The target is a DUF1652 domain-containing protein from Pseudomonadaceae: MNPPSCHDVAELLHRSYPLFDFTCDRQEDGRYLISLQSRYTSTPRTNVIGIHGNELRTDRQVRDLGMELICGLM

The starting binder is an antibody Fv, with its heavy chain (HC) and light chain (LC) each numbered sequentially: VH: QVQLQQSGGGSVKPGGSLKLSCSASGFTSRYYKMSWVRQTPEKRLEWVASMNMLGATNYPDTVKGRFTISRDTVKNIVYLQMSSLRSEDTAMYYCVRITSFILYWGQGTTVTVSS VL: DVLLTQTPLSLPVSLGEQASISCRSSQSVLVFDGLNLLEWYLQKPGQSPKLLIYKVSNRYSGVPDRFSGSGSGTDFTLKISRVEAEDLGIYYCFQLGEKSLTFGGGTKLEIK

This is the structural model for those sequences.
């Protein structure tokens, strides 16, 4: 199974949660870094490291992770 | 399987202190919102503390200054330190994980504050 | 602060009858993207509360279709179309806000 594309992950998260700005990068160990910032509040940008690619295999998993990160910041 | 295992309850006299523990397994608590919710003998549910994934805490006025939520991210444990306890703090205390805005409840631990 | 007022506090019903529980909030609460995070929980004796309905009207996985949630703004309703013995317990509405968690006072569903 091919590793998840950071471009596809970030694009899906932007499309799914337009009030948040997301980036996705692959770390040296093959895990993922996702960063996010609310566009509607003055909260600092947050970096979440060490995300396993197995949490990002399907569009549903990516959207679910995005919602969990947003919920965790509230 | 996700589990929230609670401990640390008991009986204390007014003015006393207790520290409740909530051990999380099957997930990493650091990118979830964690909360403590109590159920009074009258069966009212009352939020008493929350901590977001960045460690920011919030409390209702009824316990602010007396209760402190904290965590150990290495051991995956969330705590509630309760001080200056009063009889109205008698309740079943639940550790709660909040994921995708849904509450997942631990088994509860009883705190009794009486003479 | 948001206050949730549930009515009635006690709801005696016969098995097979419809039950209706009201939850009214003191103010409308929407979080980012205009979401209303109004939920309904059932606590059966000796158990922790269990989710029935999230985001006003969505049934959680495994919840029978006799449960339905509705409402908007500040007025919300949980309906049970045909009450069964397993439905007995205390129902709570719940509002998730950005910084706080707010519960209604509870409605005890019991058999006449």
């Amino acid at each position: 199974m091919n590793p998840p594309s950071c471009h596809d992950v970030a694009e899906l998260l932007h499309r799914s949660y337009p009030l948040f700005d997301f980036t996705c990068d692959r770390q040296e160990d093959g895990r993922y870094l996702i960063s996010l910032q609310s566009r509607y509040t003055s909260t600092p940008r947050t970096n979440v490291i060490g995300i396993h690619g197995n949490e990002l295999r399907t569009d549903r998993q990516v959207r679910d992770l995005g919602m969990e990160l947003i919920c965790g910041l509230m | 399987q996700v589990q929230l295992q609670q401990s640390g309850g008991g009986s204390v006299k007014p003015g006393g202190s207790l520290k409740l523990s909530c051990s999380a397994s099957g997930f990493t608590s650091r990118y979830y919102k964690m909360s403590w919710v109590r159920q009074t003998p009258e069966k009212r549910l009352e939020w008493v503390a929350s901590m977001n994934m960045l460690g920011a805490t919030n409390y209702p006025d009824t316990v602010k200054g007396r209760f402190t939520i904290s965590r150990d991210t290495v051991k995956n444990i969330v705590y509630l330190q309760m001080s200056s306890l009063r009889s109205e703090d008698t309740a079943m205390y639940y550790c709660v994980r909040i994921t995708s805005f849904i509450l997942y409840w631990g088994q509860g631990t009883t705190v009794t504050v009486s003479s | 602060d948001v206050l949730l007022t549930q009515t009635p506090l006690s709801l005696p019903v016969s098995l097979g009858e419809q039950a209706s529980i009201s939850c009214r909030s003191s103010q409308s609460v929407l979080v980012f993207d205009g979401l209303n995070l109004l939920e309904w929980y059932l606590q059966k004796p000796g158990q922790s509360p269990k989710l029935l309905i999230y985001k006003v009207s969505n049934r959680y996985s495994g919840v029978p279709d006799r449960f339905s949630g509705s409402g908007s703004g500040t007025d919300f309703t949980l309906k049970i179309s045909r009450v069964e013995a397993e439905d007995l317990g205390i129902y709570y509405c719940f509002q998730l806000g950005e910084k706080s968690l707010t519960f209604g006072g509870g409605t005890k569903l019991e058999i006449k």

All structures and binding effects described here are computed predictions, not measurements.

The binder bearing HC Y31->D + HC L54->D + HC S100->G is predicted to stick to the target far worse than the starting sequence, which remains the parent. In the parent, HC L54 in CDR-H2 rests on target T46 and L73, while HC Y31 in CDR-H1 and HC S100 in CDR-H3 graze the helix around target E68. The candidate cannot be placed reliably. New carboxylates beside a leucine and a glutamate are plausibly a poor match.

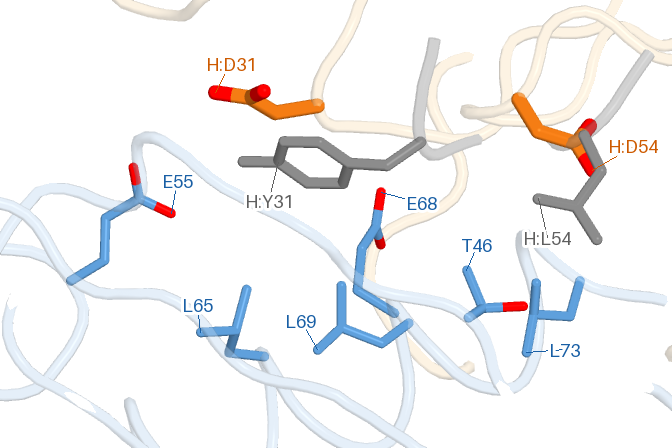
HC Y31->D + HC L54->D near target T46, E68 and L73, with old side chains gray, new ones orange and target residues blue. In every panel, a dashed line is a polar contact in that particular model; only those that persist from model to model count as bonds in the text.

With HC M53->Q + LC F32->V + LC E98->I, the modelled hold on the target loosens sharply. HC M53 in CDR-H2 normally lies against target G72 and L73, LC F32 in CDR-L1 covers target F20, Y40, I70 and M74, and LC E98 in CDR-L3 just reaches M74. No dependable pose emerges, but a polar glutamine and a small valine may both give up hydrophobic packing.

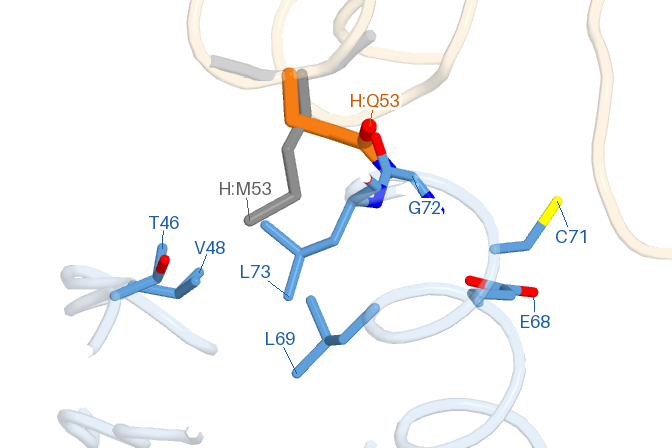
HC M53->Q, laid onto the parent's pose, near target V48, G72 and L73.

The prediction for LC L37->V + LC E98->M is strongly affinity-enhancing. LC position 37 in CDR-L1 makes no lasting target contact with either side chain. LC M98 settles against target M74, a nonpolar partner that glutamate only brushed. Across the interface, HC S29 gains a hydrogen bond to target E68, HC R30 gains one to the target G50 backbone, and HC Y31 meets target L65, while HC Y32 leaves E68. Neither swap can be credited alone, and both enter the parent sequence.

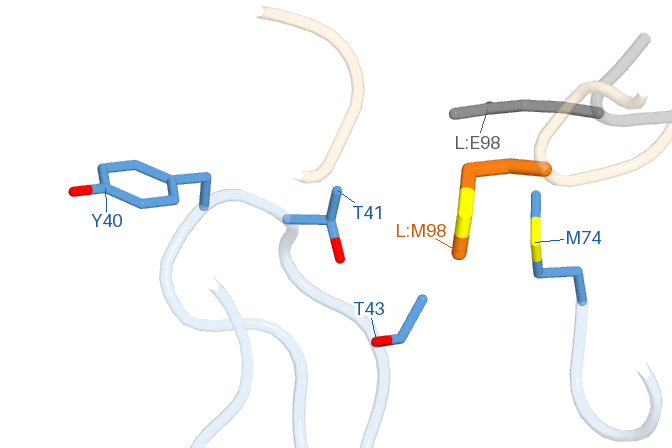
LC E98->M beside target Y40, T41, T43 and M74.

The HC R30->F + HC S100->T candidate is expected to bind much more weakly than the parent sequence. Phenylalanine in CDR-H1 cannot supply arginine's hydrogen bond to the target G50 backbone and finds no stable substitute. HC T100 presses on target M67 and E68, which serine only skimmed. The lost arginine, crowding against the helix, or both could be responsible.

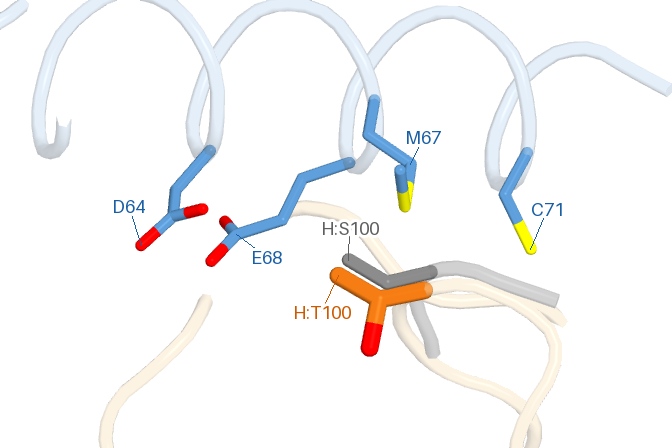
HC S100->T beside target D64, M67, E68 and C71.

The HC R30->L + HC M53->I change badly hurts predicted binding. HC I53 keeps methionine's backbone hydrogen bond with target G72 and its packing on G72 and L73. HC L30, however, loses the bond to target G50 and has no steady partner. That makes removal of the arginine the more visible suspect, though a cost from branched isoleucine cannot be excluded.

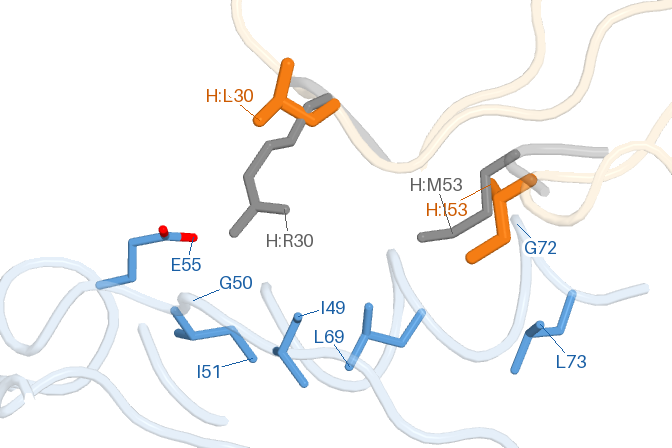
HC R30->L + HC M53->I near target G50, G72 and L73.

Next is the binder carrying HC R30->Q + HC S100->Y, which is expected to bind far less well than the parent sequence. Its pose is too uncertain to assign contacts. Glutamine is shorter than the arginine that reached target G50 and lacks its charge, while tyrosine may be too bulky for serine's place beside target M67 and E68.

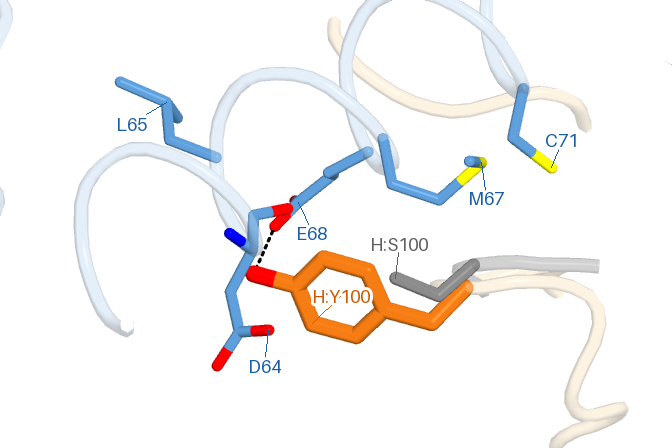
HC S100->Y beside target D64, M67, E68 and C71.

The binder bearing HC Y31->G + HC F101->N is modelled as sticking far worse than the parent sequence. HC G31 makes a backbone hydrogen bond to target E68 but gives up the ring that covered L65, E68 and L69. In CDR-H3, HC F101 lay across target M67, C71 and M74, whereas asparagine hardly reaches C71. HC R30 trades its backbone bond for a salt bridge to target E55. The new polar contacts apparently cannot replace the aromatic packing.

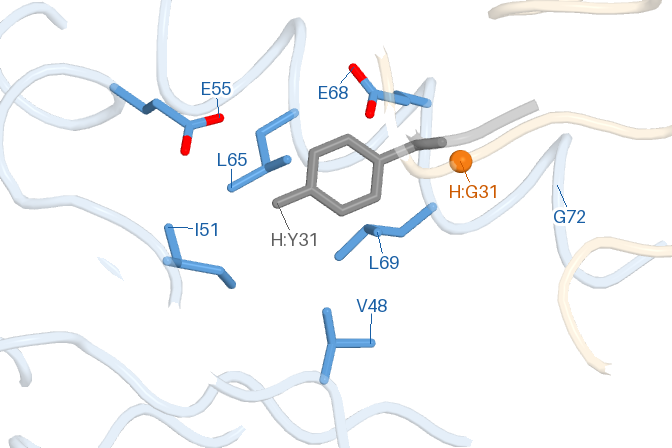
HC Y31->G near target E55, L65, E68 and L69.

With HC L54->Y + HC S100->N, the binder's computed hold loosens greatly. HC Y54 lies on target T46 as well as leucine's partner L73, and HC N100 sits more closely against target M67 and E68 than serine did. These added contacts do not explain the loss, and they show that touching more surface need not improve a design.

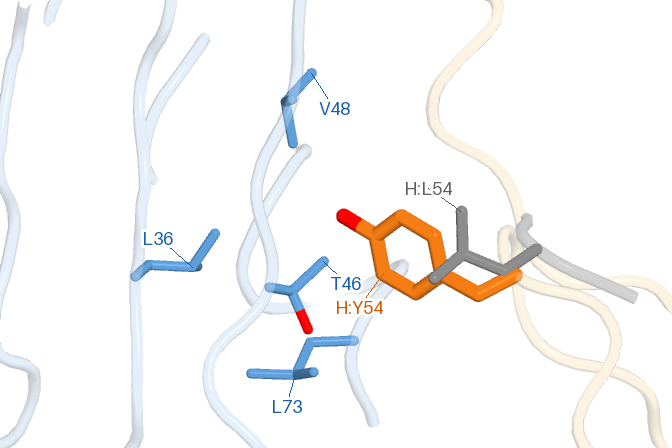
HC L54->Y beside target L36, T46, V48 and L73.

The prediction for LC L96->M + LC M98->E is affinity-enhancing. In CDR-L3, LC M96 keeps leucine's contact with target M74 and extends to C71, perhaps because an unbranched chain reaches farther. LC position 98 returns to glutamate and only grazes target T43 and M74, so methionine there is dispensable in this setting. HC Y31 also gains packing and a hydrogen bond with target E55. This candidate becomes the parent sequence, with LC V37 retained.

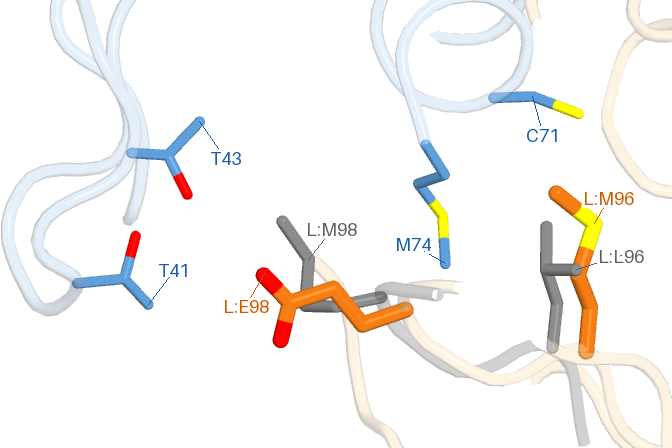
LC L96->M + LC M98->E near target T43, C71 and M74.

The HC M53->R + LC L35->K candidate is predicted to show much weaker binding than the parent sequence. HC M53 now nestles among target V48, L69, G72 and L73, and LC L35 in CDR-L1 leans on target M67. The candidate has no trustworthy pose, possibly because both swaps bring charge onto nonpolar surfaces, where shedding water is costly.

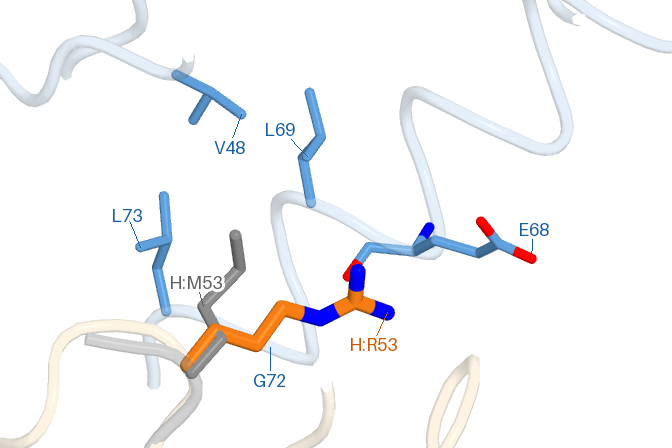
HC M53->R, laid onto the parent's pose, near target V48, L69 and L73.

The HC F101->N + LC G97->M change is computed to hurt binding severely. It again removes the ring spanning target M67, C71 and M74, and it enlarges a CDR-L3 glycine at the edge of M74. No reliable complex forms in the model. Lost packing is a likely cause, though HC N101 has a companion swap both times.

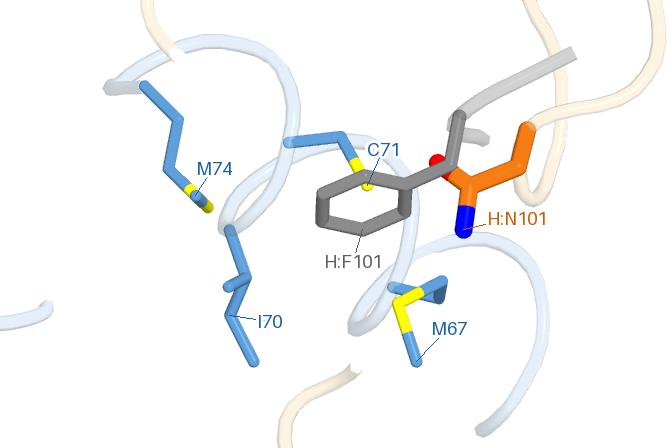
HC F101->N beside target M67, I70, C71 and M74.

The binder carrying HC Y32->F + HC N52->Y falls far below the parent sequence in predicted binding. HC F32 loses only a glancing touch on target G72. In CDR-H2, HC N52 both touched target L73 and hydrogen-bonded to its backbone, whereas tyrosine rests on target M74, and LC M96 loses its contact there. A small amide seems to suit this backbone better than a large ring.

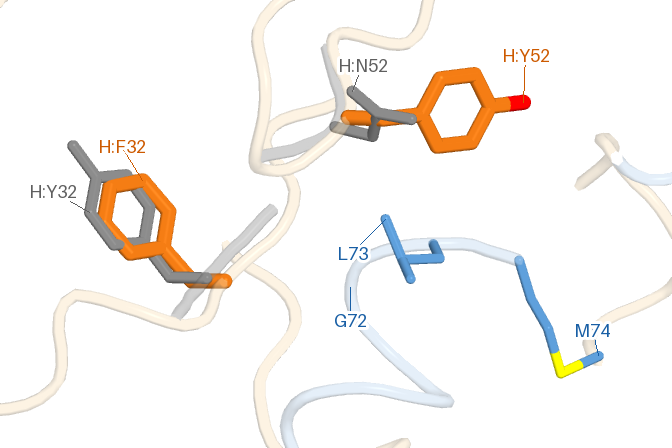
HC Y32->F + HC N52->Y near target G72, L73 and M74.

The binder bearing HC R30->K + HC Y31->F is expected to stick about as well as the parent sequence. HC K30 exchanges hydrogen bonds to the backbone of target I49 and G50 for a salt bridge with E55. HC F31 loses tyrosine's bond to E55 but still covers target L65, E68 and L69, and adds V48. Keeping a positive charge and an aromatic ring may matter more than the exact hydrogen bonds. Neither swap is carried forward.

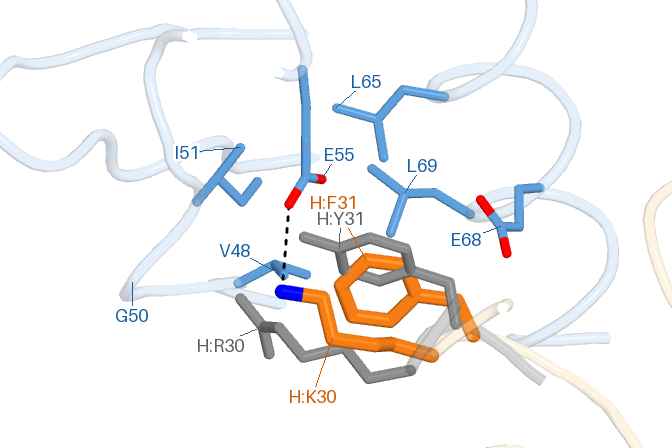
HC R30->K + HC Y31->F near target G50, E55, L65 and L69.

With HC M53->Q + LC D33->E, the predicted hold slackens drastically. The CDR-L1 swap lengthens an acidic side chain that lay on target P18, while glutamine again puts an amide where HC M53 met target V48, L69 and L73. The new contacts cannot be determined, but the result fits a preference for a nonpolar residue at HC 53.

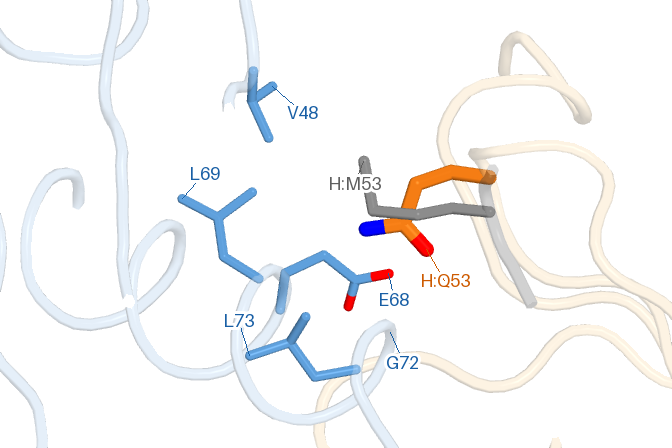
HC M53->Q beside target V48, L69, G72 and L73.

The prediction for HC F101->R + LC V31->L is strongly affinity-reducing. LC V31 in CDR-L1 only skims target L19, whereas HC F101 covers target M67, C71 and M74. With no credible pose the cause is uncertain, but charged arginine looks ill suited to these nonpolar, sulfur-containing side chains.

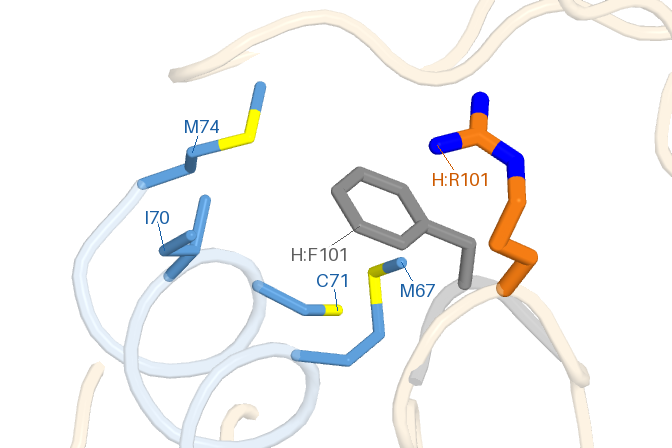
HC F101->R, laid onto the parent's pose, near target M67, C71 and M74.

The HC T99->I + LC V31->L + LC D33->I candidate is predicted to bind more strongly than the parent sequence. HC I99 in CDR-H3 rests on target E68 as threonine did, and LC L31 still only brushes target L19. The clearest shift is at LC 33, where aspartate lay on target P18 and isoleucine instead meets F20 and M74, although LC F32 lets go of target I70. Better hydrophobic coverage may explain the gain, but no swap is isolated. All three join the parent sequence.

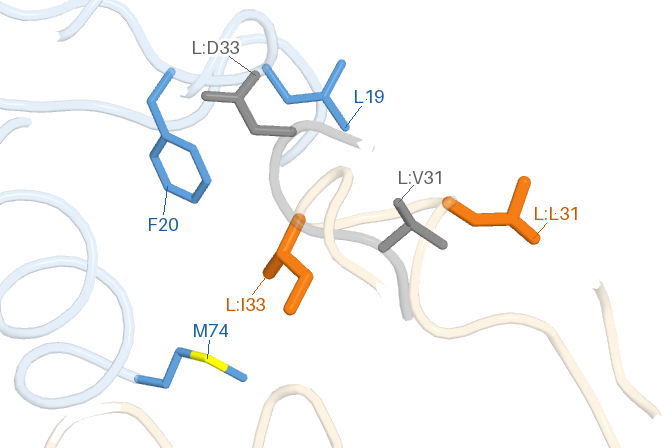
LC V31->L + LC D33->I near target L19, F20 and M74, with the earlier binder laid onto the candidate's pose.

The HC L54->F + LC G34->T + LC G97->M change hurts modelled binding. HC F54 adds target T46 to its contact with L73, LC T34 rests on target P18 where glycine grazed L19, and LC M97 stays marginal to target M74. Meanwhile HC M53 loses target V48 and L69, so the larger neighbouring ring may disturb its seating. Replacing the glycines could also strain the light-chain loops.

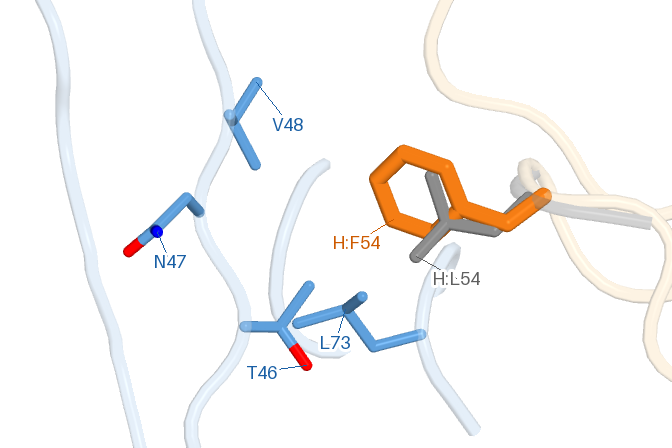
HC L54->F beside target T46, N47, V48 and L73.

Next is the binder carrying HC R30->M + HC Y31->K + HC N52->L, which is predicted to underperform the parent sequence by a wide margin. HC M30 loses the bonds to the backbone of target I49 and G50. HC K31 scarcely reaches target E68, where tyrosine spanned E55, L65, E68 and L69. HC L52 touches target M74 but cannot reproduce asparagine's bond to the L73 backbone. Any of these losses could contribute.

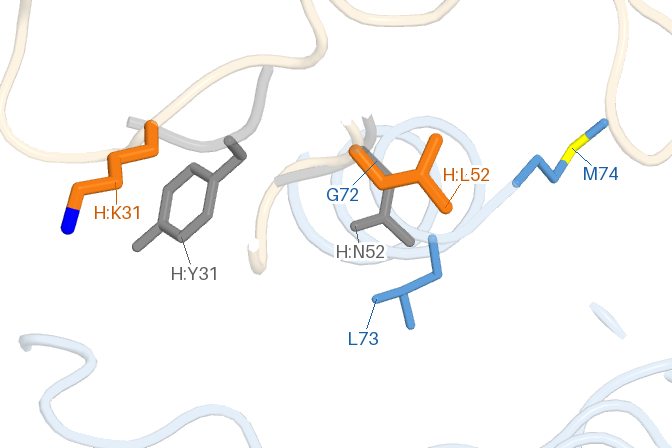
HC Y31->K + HC N52->L with target G72, L73 and M74, the earlier binder laid onto the candidate's pose.

The best design overall carries HC T99->I + LC V31->L + LC D33->I + LC L37->V + LC L96->M. It is predicted to bind far better than the starting sequence, with a confidently modelled interface. Its sequence is: VH: QVQLQQSGGGSVKPGGSLKLSCSASGFTSRYYKMSWVRQTPEKRLEWVASMNMLGATNYPDTVKGRFTISRDTVKNIVYLQMSSLRSEDTAMYYCVRIISFILYWGQGTTVTVSS VL: DVLLTQTPLSLPVSLGEQASISCRSSQSVLLFIGLNVLEWYLQKPGQSPKLLIYKVSNRYSGVPDRFSGSGSGTDFTLKISRVEAEDLGIYYCFQMGEKSLTFGGGTKLEIK

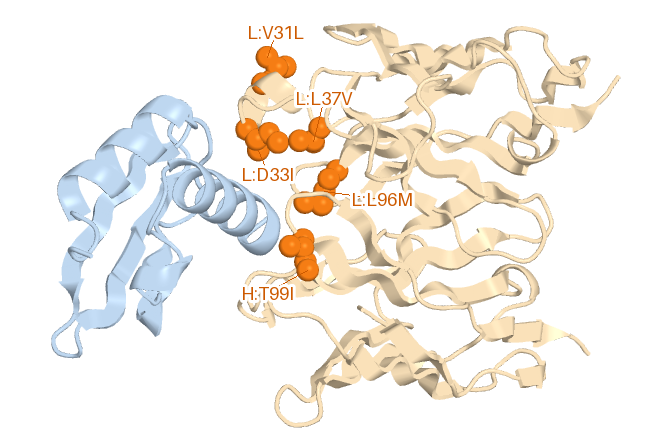
The whole final complex, with the target pale blue, the binder pale orange and side chains that differ from the start as orange spheres.

The predictions favor nonpolar side chains around target M67, C71 and M74. Aromatic HC F101 spans all three, supported by flexible LC M96 and by LC F32 and LC L35, while LC I33 extends the coverage to target F20. Nearby, they favor methionine at HC 53 against target V48, L69 and L73, with its backbone bonded to G72, and leucine at HC 54.

Polar contacts frame this packing. The small amide of HC N52 and the amine of HC K33 bond to the target backbone at L73 and M74, while target E68 takes a hydrogen bond from HC S29 and packing from HC I99. The models prefer a positive residue at HC 30, reaching the target G50 backbone or E55, and an aromatic ring at HC 31 over target L65, E68 and L69.

They disfavor polar or charged replacements at HC 53 and HC 101, loss of the HC 30 charge, the HC 31 ring or the HC 52 amide, and added bulk at HC 54 or HC 100. Because every candidate combines swaps, these preferences are inferred from recurring patterns.